# Substitutions in a nanobody against a phosphopantetheine-binding protein

The target was a phosphopantetheine-binding protein from Actinomycetes, possibly a single domain of a longer chain.

Target sequence: MSVEELARLVAGVWAELLGVEVGVDDDFYGLGGHSLIAVRTAARLRAELGLRVPVRVIMENPTPNALAALLADAVASAAR

The binder was a 118-residue nanobody with this starting sequence: QVQLVESGGGLVQPGGSLRLSCVASGFTLSIGYVNWFRQAPGKEREFVAGVSGVESFTYYADSVKGRFTVSRDDAKNTVYLQMNSLKPEDTGVYYCKRYFVEDWSELWGQGTQVTVSS

Structure prediction before any mutation:
Amino acid sequence: MSVEELARLVAGVWAELLGVEVGVDDDFYGLGGHSLIAVRTAARLRAELGLRVPVRVIMENPTPNALAALLADAVASAAR
Amino acid sequence: QVQLVESGGGLVQPGGSLRLSCVASGFTLSIGYVNWFRQAPGKEREFVAGVSGVESFTYYADSVKGRFTVSRDDAKNTVYLQMNSLKPEDTGVYYCKRYFVEDWSELWGQGTQVTVSS
Repeated sequence: MSVEELARLVAGVWAELLGVEVGVDDDFYGLGGHSLIAVRTAARLRAELGLRVPVRVIMENPTPNALAALLADAVASAAR
Repeated sequence: QVQLVESGGGLVQPGGSLRLSCVASGFTLSIGYVNWFRQAPGKEREFVAGVSGVESFTYYADSVKGRFTVSRDDAKNTVYLQMNSLKPEDTGVYYCKRYFVEDWSELWGQGTQVTVSS
């Protein structure tokens, strides 16, 4: 998946969990995000991508674009 | 031994510019991520900007978008943060960071101080 596709996936997950529209540069914390939302995000990434992403990493990369960039690298690494 | 080393910080007036460098040794940057974080006194580190290994995709926090630019020079194993139109709220220690996505271990640089003050 491209970084753009992964950013849309993350934004969609956050929109569902937070109940608001989420743009790819919107800040997770400014949208009301917190550690429980990050835990649920990790579960969705595991289900959708097969990646075990620590909650810490999700909370440290608080926009869909920032997180998607890391996810793209992780997907590429797993395919090797 | 692997490390990241930041440089280029300093004292600058509001409206000024600085370019930070993040040089990697012991590993190759071109395949992986480098993120910039900053930490003001008494605050937690906050995300600033970064560049992915895949597609060389760049991304920015809203507070710096349009003012800061990340770039990468793979021949020099270096990532840069160009900071323009600096404001006092940009003051802090700037760190570069790499995740190793195989086990999510992380490597931080030691930091470089940026002070924006008249």

The site comprised the target's helical residues R56, V57 and E60, the loops on either side, and the helix face from N65 to S77. It offered nonpolar surface at V57, A69 and L70, alongside the charges of R56, E60 and D73. Residues are numbered sequentially along each chain, not by an antibody scheme.

All structures and binding effects here were computed, so they are plausible estimates rather than measurements.

## 1. K97D

The complex with the binder bearing K97D was predicted to be about as tight as with the starting design, which remained the running best. In CDR3, K97 had formed a salt bridge with target E60 while lying near the like charge of target R56. Aspartate gave up both and sat near E60 instead. Lysine's attraction and repulsion may have largely offset each other, though the contacts did not explain why the new repulsion was tolerated.

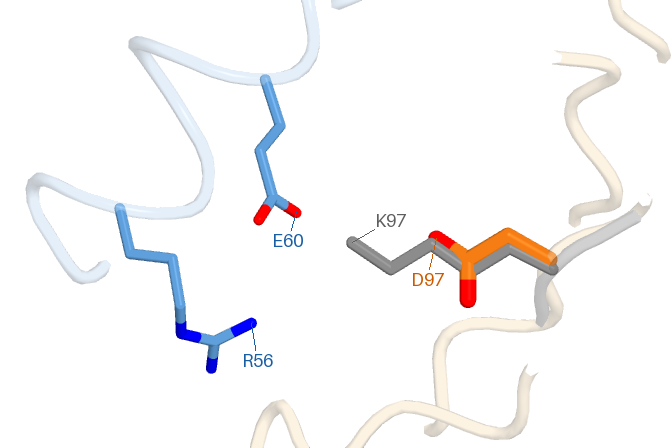
K97D beside target R56 and E60, with the old side chain gray, the new one orange and target residues blue. Dashes in these pictures mark polar contacts in a single prediction; the discussion ignores those that don't recur across predictions.

## 2. Y33W

The predicted verdict on Y33W was an equivalent binder, and it was not kept. In CDR1, Y33 had rested against target A69, L70 and D73, hydrogen bonding to the backbones of A69 and D73. Tryptophan still covered A69 and L70 and had a backbone hydrogen bond with D73. The larger ring apparently offered no net advantage.

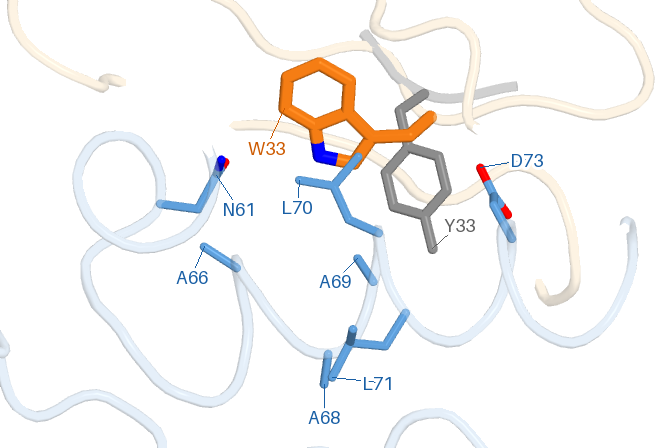
Y33W with nearby target residues including A69, L70 and D73.

## 3. Y59F and W104K

The computed effect of Y59F with W104K was severely detrimental, and both were dropped. In CDR2, Y59 had lain along target N65, A66 and A69. In CDR3, W104 had nestled against target V53, P54, V57 and A74, with hydrogen bonds involving backbone atoms to target R52 and R56.

The variant could not be placed reliably, so its contacts were unknown. Putting a charge in place of the indole on a nonpolar patch seemed the likelier cause, but the loss of the tyrosine hydroxyl was not tested separately.

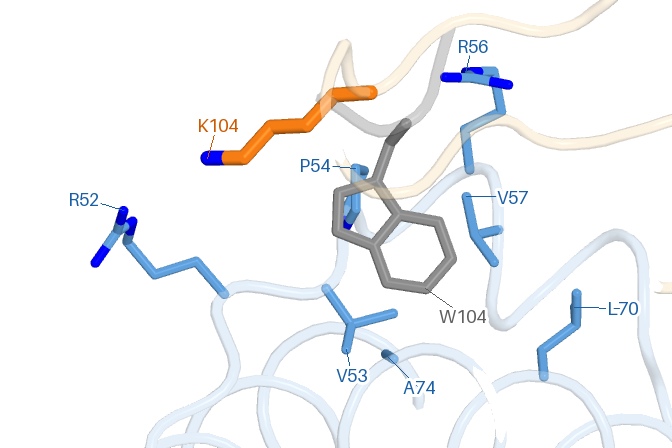
W104K, with the variant laid onto the earlier design's pose, among target residues including V53, P54, V57 and A74.

## 4. Y99K

The modelled outcome of Y99K was a loss of binding, so tyrosine stayed. In CDR3, Y99 had contacted target V57 and L70 while hydrogen bonding to target E60 and N61. No dependable binding geometry emerged for the lysine variant. A flexible, charged chain presumably could not replace a ring that served nonpolar and polar neighbors together.

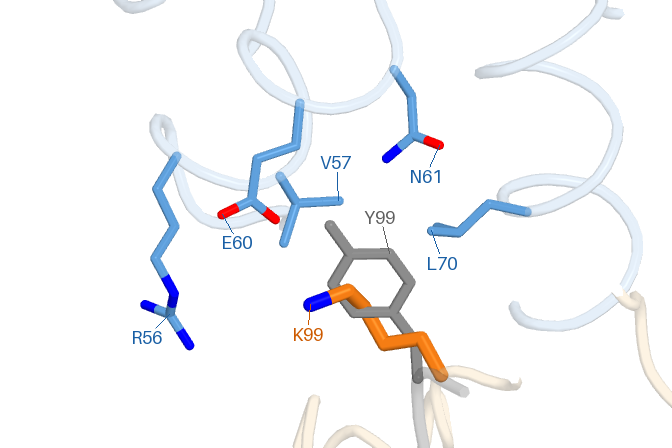
Y99K with target R56, V57, E60, N61 and L70.

## 5. I31S

Under I31S, the interface was expected to become neither stronger nor weaker, and the running best was unchanged. Both isoleucine and serine at this CDR1 position only grazed target D73. Binder V54 picked up a contact with D73, without evident benefit.

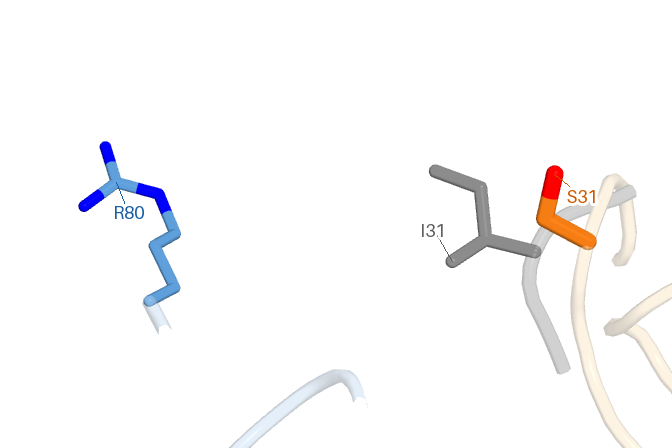
I31S with target R80.

## 6. Y33R and Y99S

Per the model, Y33R with Y99S probably impaired recognition of the target, and neither was retained. Binder R33 formed a salt bridge with target D73 and still touched target L70, but lost tyrosine's backbone hydrogen bonds and its contact with target A69. Binder S99 scarcely reached L70 and lost the links to target V57, E60 and N61.

Elsewhere, binder V101 gained contact with L70 and binder K65 with target D25, while binder K97 no longer lay near target R56. These gains apparently did not make up for removing two aromatic rings, although the cost of each could not be separated.

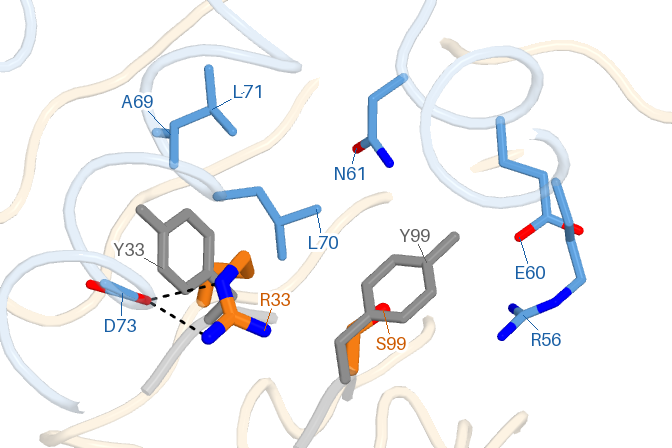
Y33R and Y99S with target residues including E60, N61, L70 and D73.

## 7. G53K and E106D

With G53K and E106D, the complex was predicted to be tighter, and this design became the running best. In CDR2, G53 had made no consistent contact, whereas lysine brushed target D73. In CDR3, D106 kept glutamate's salt bridge with target R56 and its proximity to the like charge of target E60.

Binder V54 also came against D73, and binder E55 hydrogen bonded to the backbone of target V3. A positive charge near D73 and a better-seated CDR2 may have helped, but neither substitution could be credited alone.

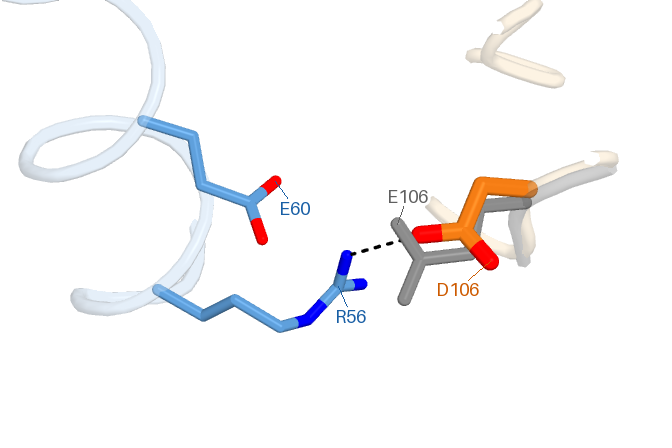
E106D beside target R56 and E60.

## 8. Y99R and D106S

For Y99R with D106S, the computed verdict was a badly impaired binder, and both were discarded. Binder R99 kept contact with target L70 and formed a salt bridge with target E60, but lost target V57 and N61 and approached the positive target R56. Binder S106 gave up the salt bridge to R56.

The binder's framework also lost contacts, F37 with E60 and F47 with target P62 and A66. Adding a positive charge near R56 while removing its acidic partner plausibly unsettled this side of the interface.

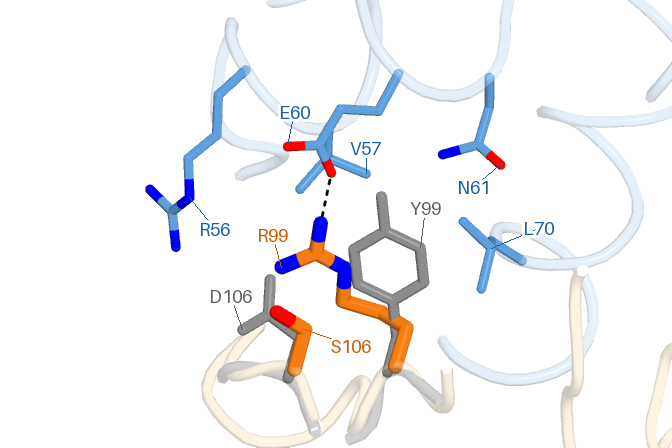
Y99R and D106S with target R56, V57, E60, N61 and L70.

## 9. V54I

The predicted effect of V54I on binding was neutral, so valine stayed. Both side chains at this CDR2 position leaned on target A72 and D73, and the extra carbon found no new partner.

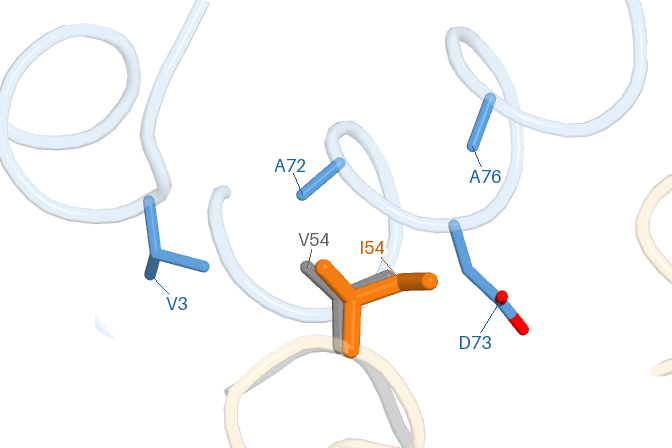
V54I with target V3, A72, D73 and A76.

## 10. Y33V

The outcome of Y33V was a predicted gain in binding, and it joined G53K and E106D in the running best. By this stage, binder Y33 had contacted only target L70, without its original hydrogen bonds. Valine kept L70 and added both packing and a backbone hydrogen bond with target D73. With the ring doing little, a compact nonpolar side chain may have let CDR1 settle closer to the helix.

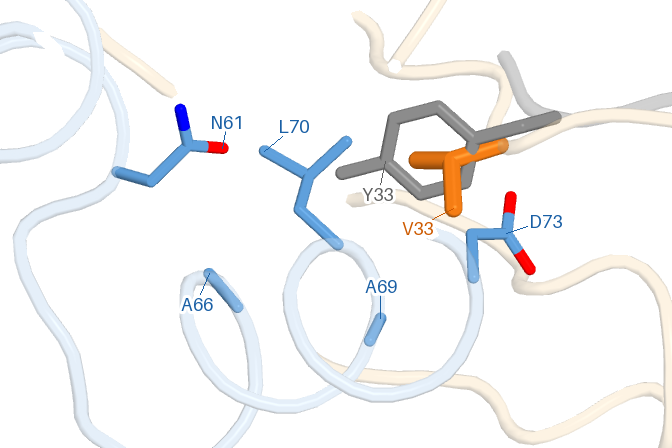
Y33V with target N61, A66, A69, L70 and D73.

## 11. F100Y

Under F100Y, the modelled interface was about as strong as before, and the substitution was not kept. Neither ring at this CDR3 position engaged the target consistently, so the added hydroxyl had no apparent partner there.

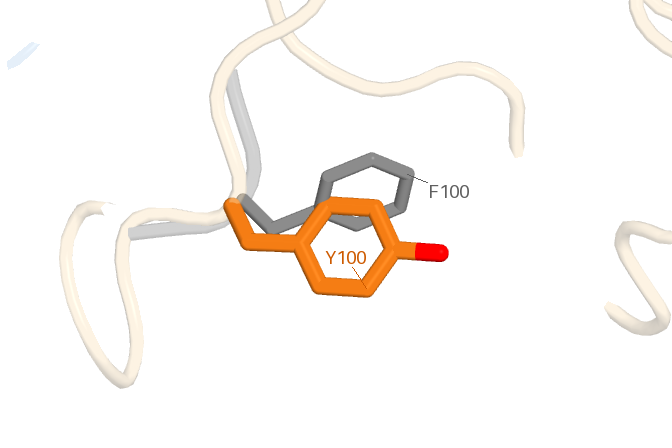
F100Y, with no target residue close enough to be drawn.

## 12. I31T

According to the model, I31T probably enhanced recognition of the target, and it was carried forward. Binder I31 had made no lasting contact, and threonine only skimmed target D73. However, binder K53 now formed a salt bridge with D73, while binder E55 lost contact with target V3.

The benefit may therefore have been indirect. Serine had been neutral here before K53 was present, so either the side chain or the background could account for the difference.

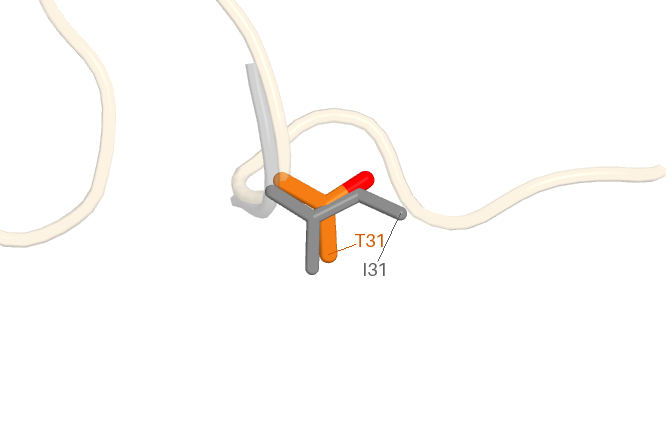
I31T, with no target residue near enough to appear.

## 13. Y59L and V101A

The complex with the binder bearing Y59L and V101A was predicted to be far looser than with the running best, and neither was adopted. Binder Y59 had spanned target N65, A66 and A69, but leucine reached only A66. In CDR3, A101 preserved valine's contacts with target D73 and A74.

Binder F47 lost target P62 and binder K53 lost its salt bridge, while binder E55 gained contact with target S2. The contacts pointed toward the missing ring at position 59, but a cost from the smaller alanine could not be excluded.

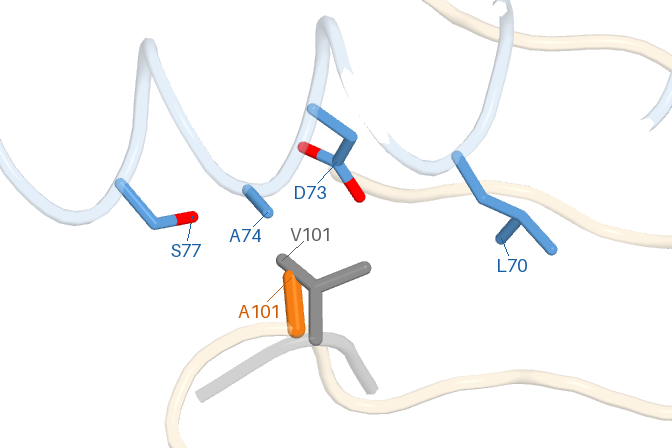
V101A with target L70, D73, A74 and S77.

## 14. V33E

The verdict on V33E was a greatly impaired binder in the prediction, so valine stayed. Binder V33 had sat against target A69 and L70. Glutamate kept L70 and made hydrogen bonds involving backbone atoms with L70 and target D73, but lost A69 and placed a negative charge beside D73.

Binder K53 and V54 gained backbone hydrogen bonds with D73, yet the K53 salt bridge disappeared. Charge repulsion and a carboxylate on nonpolar surface probably outweighed the added bonds.

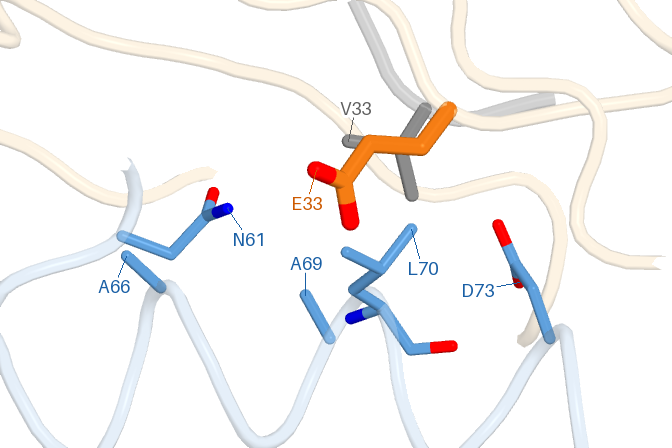
V33E with target N61, A66, A69, L70 and D73.

## 15. Y99K

The computed effect of Y99K, now made in the updated running best, was strongly detrimental, and it was again rejected. Binder K99 touched target L70 and formed a salt bridge with target E60, but lost target V57 and N61 and lay near the positive target R56. Binder K97 no longer sat close to R56, and binder W104 lost its contact with L70. A salt bridge appeared to be a poor exchange for tyrosine's packing and hydrogen bonds.

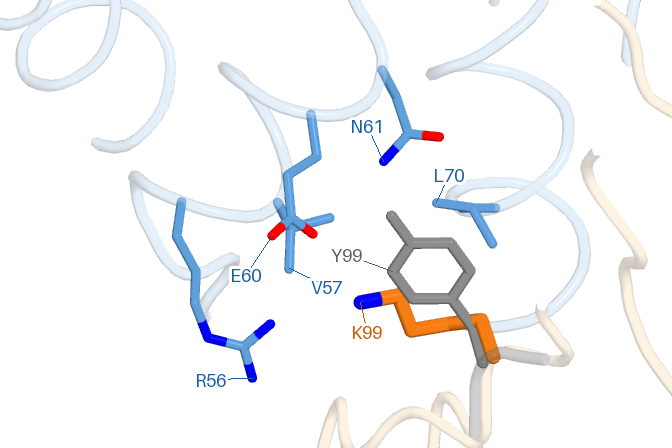
Y99K among target R56, V57, E60, N61 and L70.

## 16. E102P

The expected outcome of E102P was no real change in binding, and glutamate stayed. Either residue at this CDR3 position made only glancing contact with target S77, suggesting that neither the charge nor a stiffer backbone mattered much there.

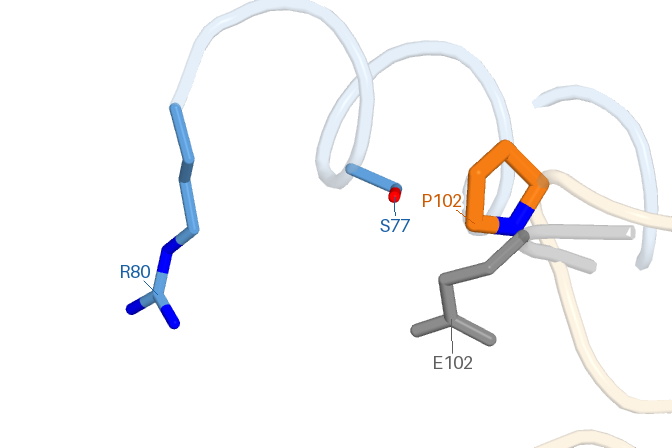
E102P with target S77 and R80.

## The final design

The best design carried I31T, Y33V, G53K and E106D. It was predicted to bind far better than the starting nanobody, and its interface was modelled with confidence.

Final sequence: QVQLVESGGGLVQPGGSLRLSCVASGFTLSTGVVNWFRQAPGKEREFVAGVSKVESFTYYADSVKGRFTVSRDDAKNTVYLQMNSLKPEDTGVYYCKRYFVEDWSDLWGQGTQVTVSS

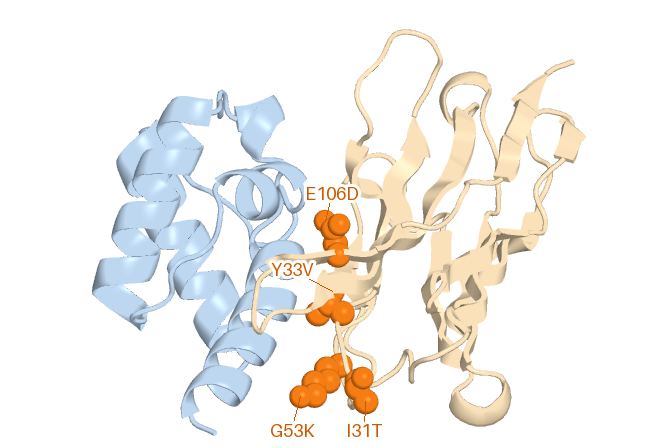
The whole final complex, with the target pale blue, the binder pale orange and side chains that differ from the start as orange spheres.

## What this target wants from a binder

The predictions favored keeping the aromatic core. The clearest case was binder Y99, which joined packing on target V57 and L70 with hydrogen bonds to target E60 and N61. Binder W104 covered the patch around target V53, P54 and V57, and binder Y59 covered target N65, A66 and A69, although each was replaced only alongside another substitution. Binder N35, F37, F47 and F57 added contacts but were never varied.

Near target L70 and D73, the predictions favored a compact nonpolar valine at binder position 33 and threonine at 31. They also favored the pair K53 and D106 in the binder, which ultimately formed salt bridges with target D73 and R56, respectively. Binder positions 54, 97, 100 and 102 each tolerated the one substitution tried, without gain.

The predictions disfavored an acid at binder position 33, a positive charge at 99, and every design that removed the ring at 59, 99 or 104. A new salt bridge or hydrogen bond did not rescue predicted binding when the same side chain gave up nonpolar contact and approached a like charge.